Interviewer: An arginine on one loop of our target, a DUF1488 family protein from Paraburkholderia tropica, forms salt bridges with both chains of the starting antibody Fv.

The target is: MLISFPADPLPQVNRRVLSFYVLVDSVDIVCEISFEALEDHFGVNTRSGQSVVDAFHAHREEFASLVGHTVSHRLHGRRCQIFSRDIVYARAERHA

The starting Fv is: VH: EVQLVESGGGLVQPDGSLRLSCAVSGYTFSSYININWIRQTPGKGLEWVASVDTKDFTQYNPSVKGRITISRDGSKNTFYLQMNSLRAEDTAVYYCAKEADGFTETGFDVWGQGTLVTVSS VL: DIQLTQSPSSLSASVGDRVTITCRASKSVLLRVDLEVNWYQQKPGRAPKLLIYATSNLQSGVPSRFSGSGSGTHFTLTISSLQPEDFATYYCQQDEIPPHTFGQGTKVEIK

Predicted complex (target, then binder):
Amino acid sequence: MLISFPADPLPQVNRRVLSFYVLVDSVDIVCEISFEALEDHFGVNTRSGQSVVDAFHAHREEFASLVGHTVSHRLHGRRCQIFSRDIVYARAERHA
Amino acid sequence: EVQLVESGGGLVQPDGSLRLSCAVSGYTFSSYININWIRQTPGKGLEWVASVDTKDFTQYNPSVKGRITISRDGSKNTFYLQMNSLRAEDTAVYYCAKEADGFTETGFDVWGQGTLVTVSS
Amino acid sequence: DIQLTQSPSSLSASVGDRVTITCRASKSVLLRVDLEVNWYQQKPGRAPKLLIYATSNLQSGVPSRFSGSGSGTHFTLTISSLQPEDFATYYCQQDEIPPHTFGQGTKVEIK
């Protein structure tokens, strides 16, 4: 599974959700993750949309790993919604 | 059942100010709500103006940023739209609307009745 | 900004007709995957009412004669058998990429 982040579109913030685009084996996927999940599991400062976008860019490898562990069971069409329990599951699987 | 009631519309002169209110009722078991203001004119149709949630996260349409401020009171029952430096193009029916509650659900699922703002030309 | 263009701007139909309304999103680099749209019904003097969310999901309490479909930048709302209460204006809307935007509307009138 090859995972990369396209240069465009940039990550978007809407309704306290971070949306970002990812190429999974050259297929375009949009992933969504809540501000609550970002705060709780990544320690992201969510006071502003820009701080969330900046945190995404600072932690791109962690998000790529999360997508790699999550997409197989959360993909609906070209959309992947990442819940807090997916983060916990993905981290547990990394240590196996 | 969530209900929304707008108030505060009326006739105002150019460069004037007006404060609209959105009273929320039936909201007793959730700590989270995201309120949006949408306005409607015959010429421009429906236009999203701004949003604020119960964690004070705000977003604005660039077309109104700098003249319009969205806020809520500390009780979390009332949301406000403060409009300054009003122009004729701000004449519209202003609705408040609640965004759907779920991560997987979208759209504005509850709307108020609207309040008319008329900026005299 | 994502612009939504509806087609037709208005139509006349009879009770029992099948009605299809289209909504086309402006193409941009921000549309690497299919956009999703919501659909609203509005009657004169009333607020819009949500019918369809996320392209094809029927809102609770909305009759099953309403359906939505689409992919890419092309979306449709279909009323399988038009009823007297369906004469209204219909709007598509996207709320994925701020600013949230609406189509210009399609008025459905009785013939």

How is each step judged?

Designer: Structures and outcomes alike are computed, not measured, and each verdict compares predicted interfaces. Every step starts from the incumbent, the best design so far. Numbering is sequential along each chain. Binder residues are marked heavy or light, and unmarked ones are the target's.

Interviewer: What happens with heavy N34P and light R32N?

Designer: The pair is predicted to be damaging. Light R32 lies against P6, P9 and Y21 and pairs with D28, while heavy N34 only grazes R15. The variant cannot be placed reliably, so its contacts offer no explanation.

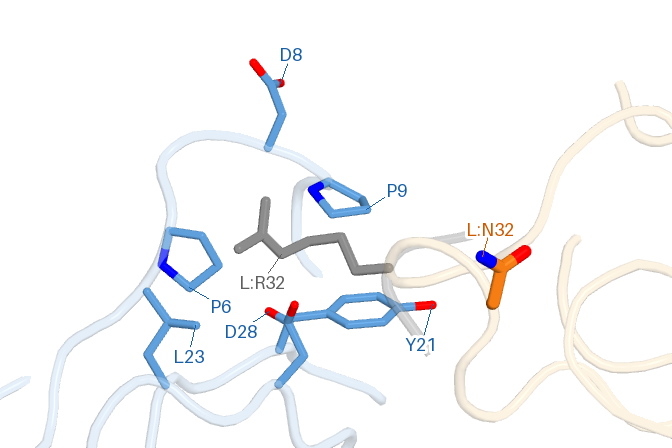
Light R32N, overlaid on the earlier pose, with the old side chain gray, the new orange, and target residues including P9, Y21 and D28 blue. Each close-up shows one of several predicted models, with close polar atoms joined by dashes; a bond that most other predictions lack is treated as absent in the text.

Interviewer: And light V29Y, L30F and R32N, all in CDR-L1?

Designer: This ranks higher and becomes the incumbent. Where valine hardly reaches the target, light Y29 hydrogen-bonds to S19 and E32 and meets V30 and R79. Light F30 keeps leucine's P9 contact and spreads over Q12, S19, Y21 and V30. Light N32 trades the D28 salt bridge for a hydrogen bond. Broader aromatic coverage of the strands probably outweighs the lost arginine.

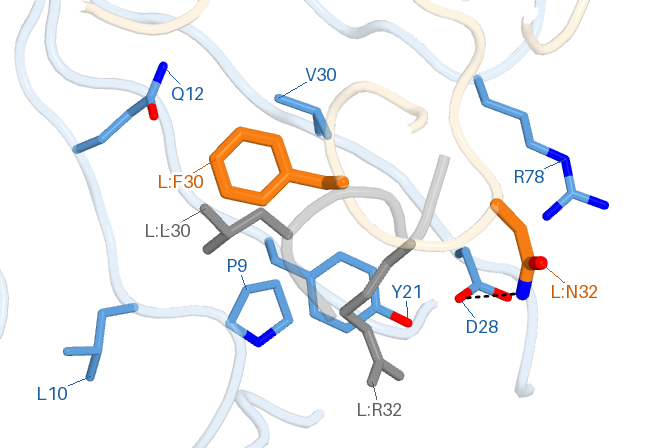
Light R32N and L30F beside target P9, Y21, D28 and V30.

Interviewer: What about light F30I with L31V?

Designer: By the model, that is less likely to bind. Isoleucine gives up Q12 and S19, and valine loses the leucine's hold on P9 and Y21. Both smaller, beta-branched side chains seem to lack reach.

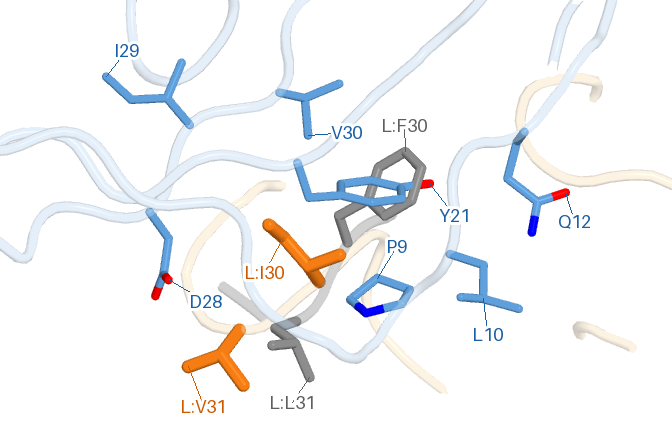
Light F30I and L31V near target P9, Q12 and Y21.

Interviewer: Heavy E99D with light E36L?

Designer: These are predicted to be advantageous, and both carry forward. In CDR-H3, the shorter acid adds a salt bridge to its R15 contact. Light L36 still rests against R79, without the charge pairing, and heavy T104 gains contacts with R15, V17 and E32. A better fit around R15 may explain it, though neither substitution is isolated.

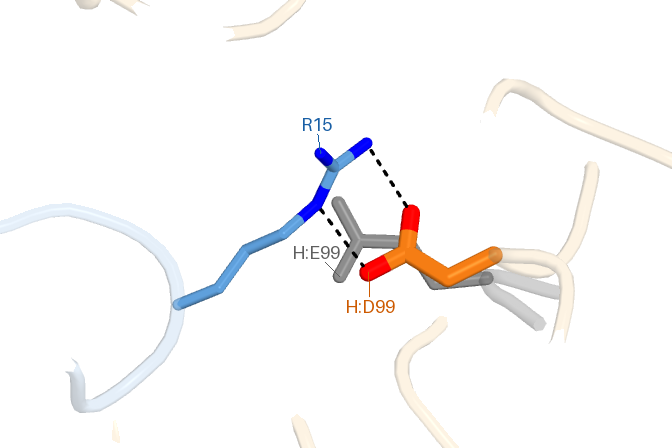
Heavy E99D beside target R15.

Interviewer: How do heavy E105P, light F30L and light L36E fare?

Designer: They rank far lower. Light E36 regains its salt bridge to R79, but heavy E105's is lost. Light L30 merely brushes P9 and Y21, so losing the ring plausibly contributes.

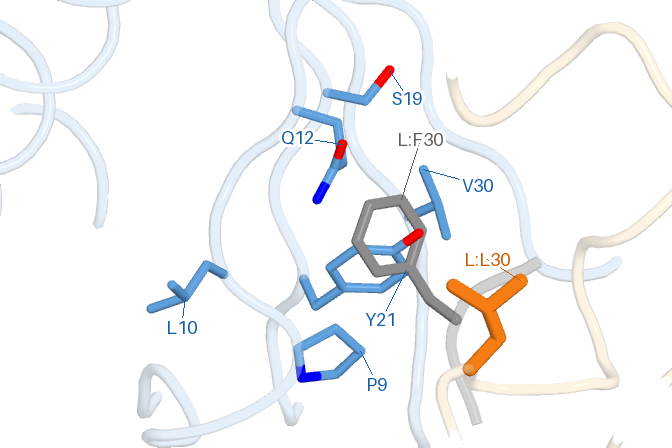
Light F30L among target P9, Q12, S19, Y21 and V30.

Interviewer: Suppose light F30L comes with heavy F103T and light D95S?

Designer: That is predicted to be severely damaging. Leucine covers only P9 and Y21, and threonine replaces packing against V17, E32, Q81 and F83 with a hydrogen bond to Q81. In CDR-L3, serine reduces the R15 salt bridge to a hydrogen bond. The losses may add up.

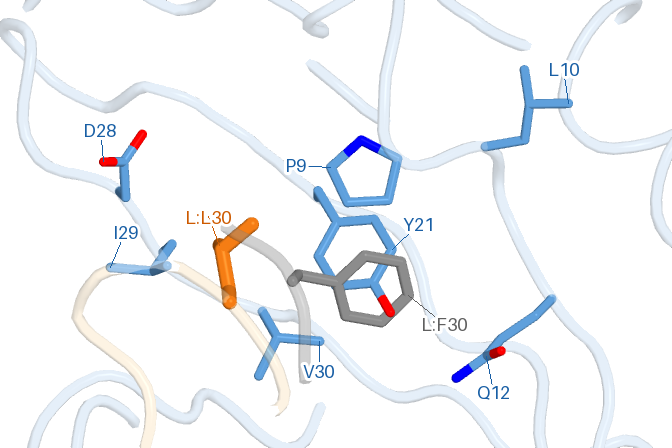
Light F30L near target P9, Y21 and V30.

Interviewer: Heavy F103V, with light Y29N and V33Y?

Designer: The design ranks lower. Heavy V103 finds no stable contact, light N29 loses the bonds to S19 and E32, and light Y33 keeps R78 but leaves D28 and V30. Any of these could be responsible.

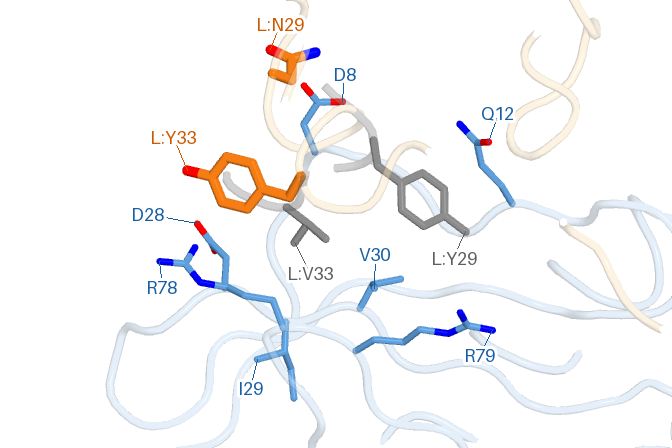
Light V33Y and Y29N with target D8, V30, R78 and R79.

Interviewer: What do light Y29F and L31F do?

Designer: They are predicted to be tolerated, with no gain, so the incumbent stays. Light F29 keeps V30 and R79 without tyrosine's hydrogen bonds, suggesting the hydroxyl is dispensable. Light F31 covers P9 and Y21, as leucine does.

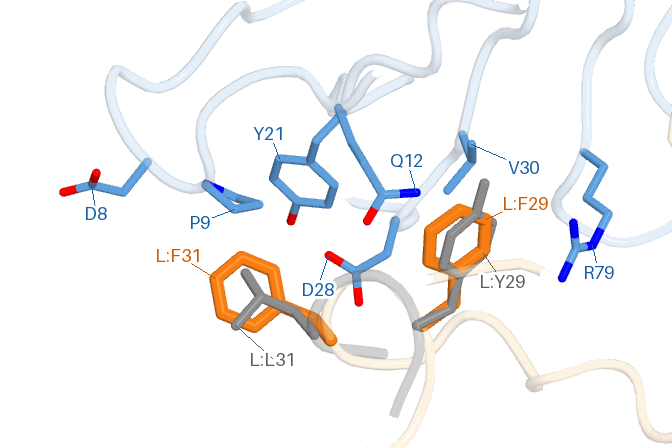
Light Y29F and L31F beside target P9, Y21, V30 and R79.

Interviewer: And light Y29A, F30W and E96Q?

Designer: The ranking is about level, and nothing carries forward. Alanine surrenders the tyrosine's contacts and glutamine loses a salt bridge to R79, while tryptophan covers phenylalanine's whole patch plus F20. The larger ring may compensate, as may removing an acid near E32.

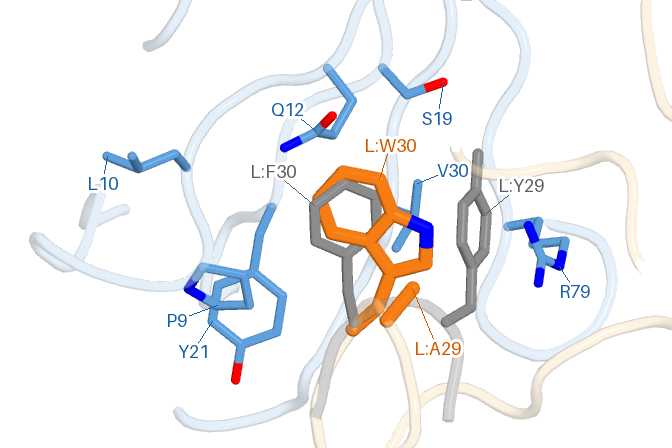
Light F30W and Y29A with target P9, S19, Y21 and R79.

Interviewer: Heavy F103N together with light L31P?

Designer: By the model, this is more likely to bind, and it becomes the incumbent. Heavy N103 leaves the phenylalanine's patch for R15, and light P31 retains P9 and Y21. Heavy T104 and E105 lose contacts, so the interface doesn't readily explain the gain. Proline might stiffen CDR-L1 in a useful shape.

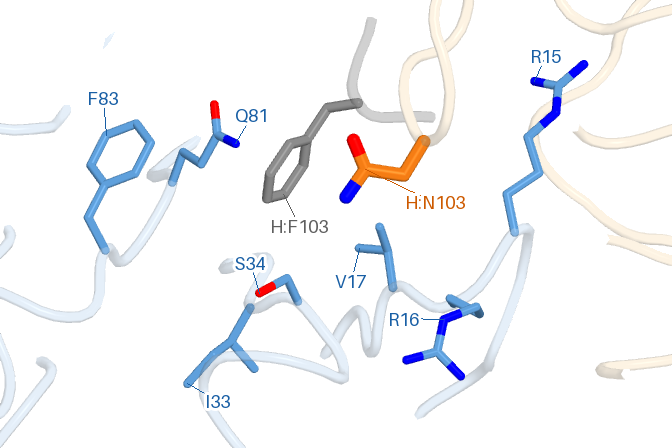
Heavy F103N near target R15, V17, Q81 and F83.

Interviewer: What about heavy T104D and light P98L?

Designer: The pair is predicted to be neutral, leaving the incumbent in place. Heavy 104 goes from no lasting contact to skimming Q81, and leucine sits against N14 just as proline does.

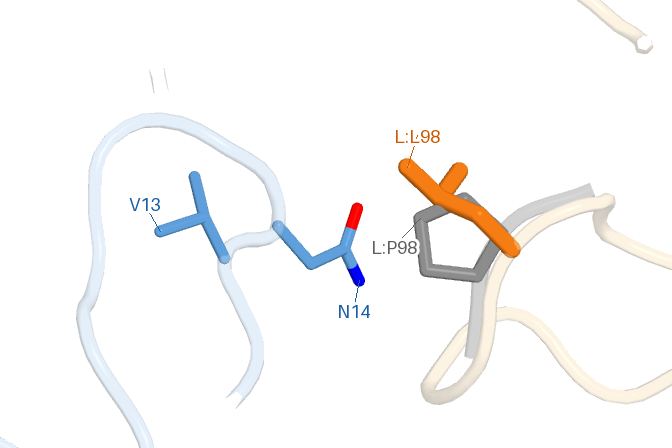
Light P98L beside target V13 and N14.

Interviewer: Light Y29T with D95Q?

Designer: That is much less likely to bind, by the model. Threonine loses S19, E32 and R79. Glutamine still lies against R15, but without the aspartate's salt bridge or backbone hydrogen bond to it. Weakening both light loops together may be the cost.

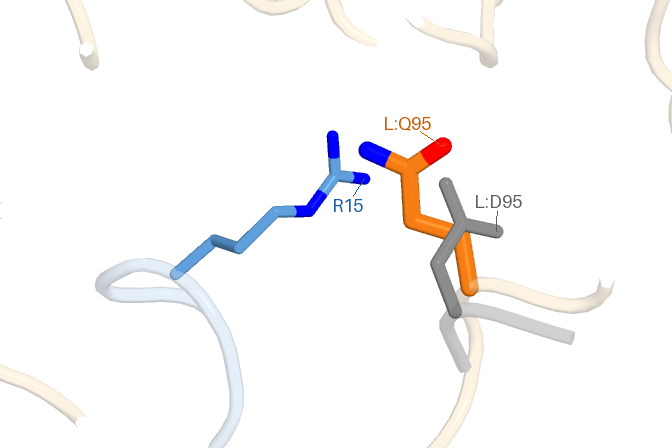
Light D95Q beside target R15.

Interviewer: And light Y29F with D95M?

Designer: It ranks about the same, so the incumbent holds. Phenylalanine drops the hydrogen bonds but meets V30 and R79. Methionine loses the salt bridge yet keeps its R15 packing and backbone bonds to N14 and R15. The charge at light 95 therefore appears optional here.

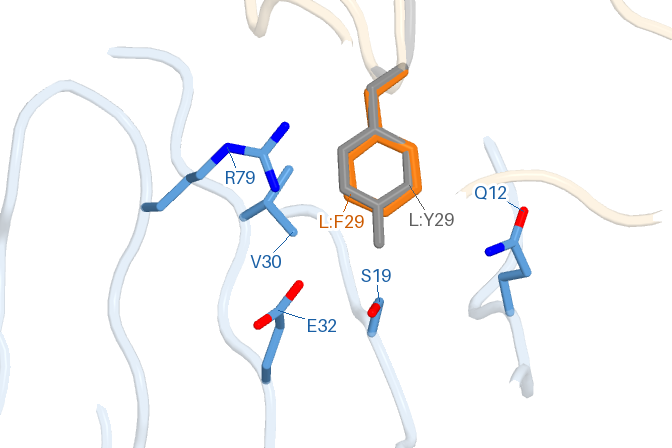
Light Y29F with target S19, V30, E32 and R79.

Interviewer: What follows from light N32L and D34A?

Designer: A large drop in rank. Leucine abandons the D28 hydrogen bond for contact with R78, while alanine keeps the backbone bond to R79. Light Y29 also loses S19 and R79. The missing polar anchor, or the lost acid near these arginines, may unsettle the loop.

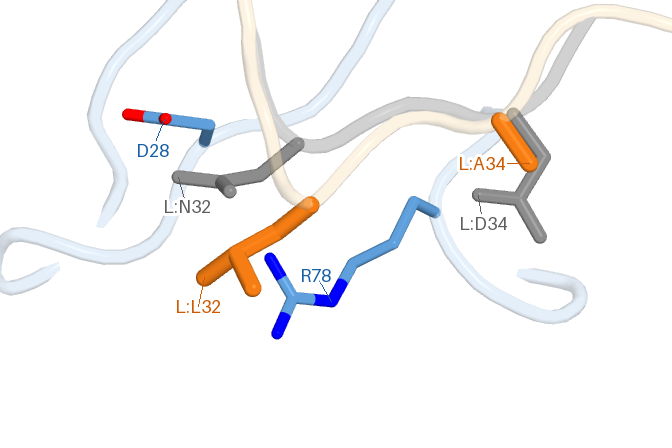
Light N32L and D34A near target D28 and R78.

Interviewer: Heavy Y32Q, with light Y29P and L35R?

Designer: These are predicted to be strongly damaging. Heavy 32 only grazes R16 either way. Proline removes the tyrosine's contacts, and light R35 puts a positive charge beside R79, where leucine makes only glancing contact. Repulsion probably contributes.

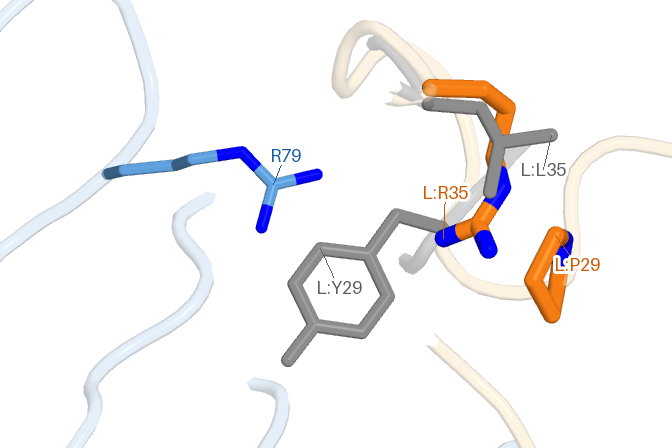
Light Y29P and L35R near target R79, with the old binder overlaid on the new pose.

Interviewer: How about light P31W, D34Q and I97R?

Designer: The combination ranks lower. Tryptophan keeps P9 and Y21, glutamine keeps the backbone bond to R79, and arginine meets Q12 more fully than isoleucine. The contacts don't account for the decline, though added net positive charge may suit this arginine-rich site poorly.

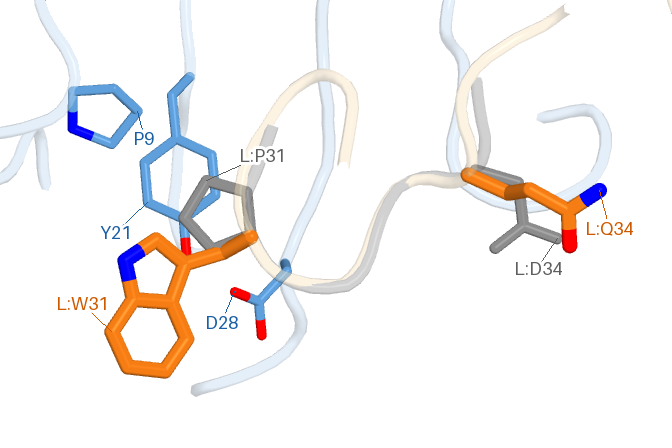
Light P31W and D34Q with target P9, Y21 and D28.

Interviewer: Which design is best overall?

Designer: The one carrying heavy E99D and F103N with light V29Y, L30F, L31P, R32N and E36L. It ranks far higher than the start, and its interface is confidently predicted.

Its sequence is: VH: EVQLVESGGGLVQPDGSLRLSCAVSGYTFSSYININWIRQTPGKGLEWVASVDTKDFTQYNPSVKGRITISRDGSKNTFYLQMNSLRAEDTAVYYCAKDADGNTETGFDVWGQGTLVTVSS VL: DIQLTQSPSSLSASVGDRVTITCRASKSYFPNVDLLVNWYQQKPGRAPKLLIYATSNLQSGVPSRFSGSGSGTHFTLTISSLQPEDFATYYCQQDEIPPHTFGQGTKVEIK

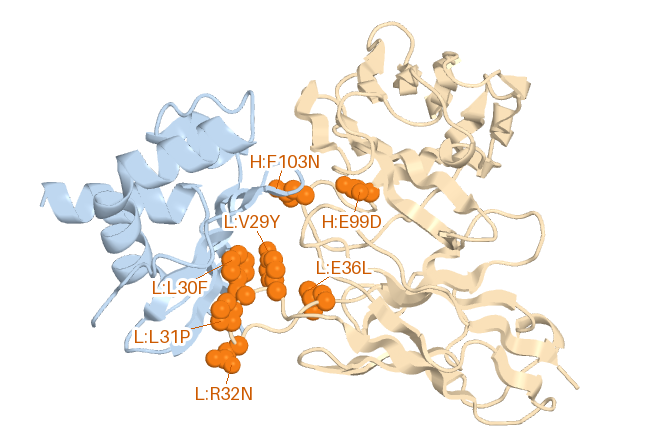
The whole final complex, target pale blue and binder pale orange, with side chains that differ from the start as orange spheres.

Interviewer: So what does this target want from a binder?

Designer: The predictions favor a CDR-L1 that covers the strands. That means an aromatic at light 30 over P9, Y21 and V30, and tyrosine or phenylalanine at light 29 against R79, though alanine passes in a design with tryptophan next door. They also favor proline at light 31 and a polar light N32 facing D28.

Around N14 and R15, they favor an aspartate at heavy 99 and backbone hydrogen bonds from light 95, while heavy F57 covers V13, R16 and F35. Heavy 103 need not be aromatic, and heavy 104 and light 98 appear permissive.

They disfavor smaller aliphatic residues at light 30, stripping the polar groups from light 32 and 34 together, and positive charge beside R79. Since every step combines substitutions, each preference remains an inference.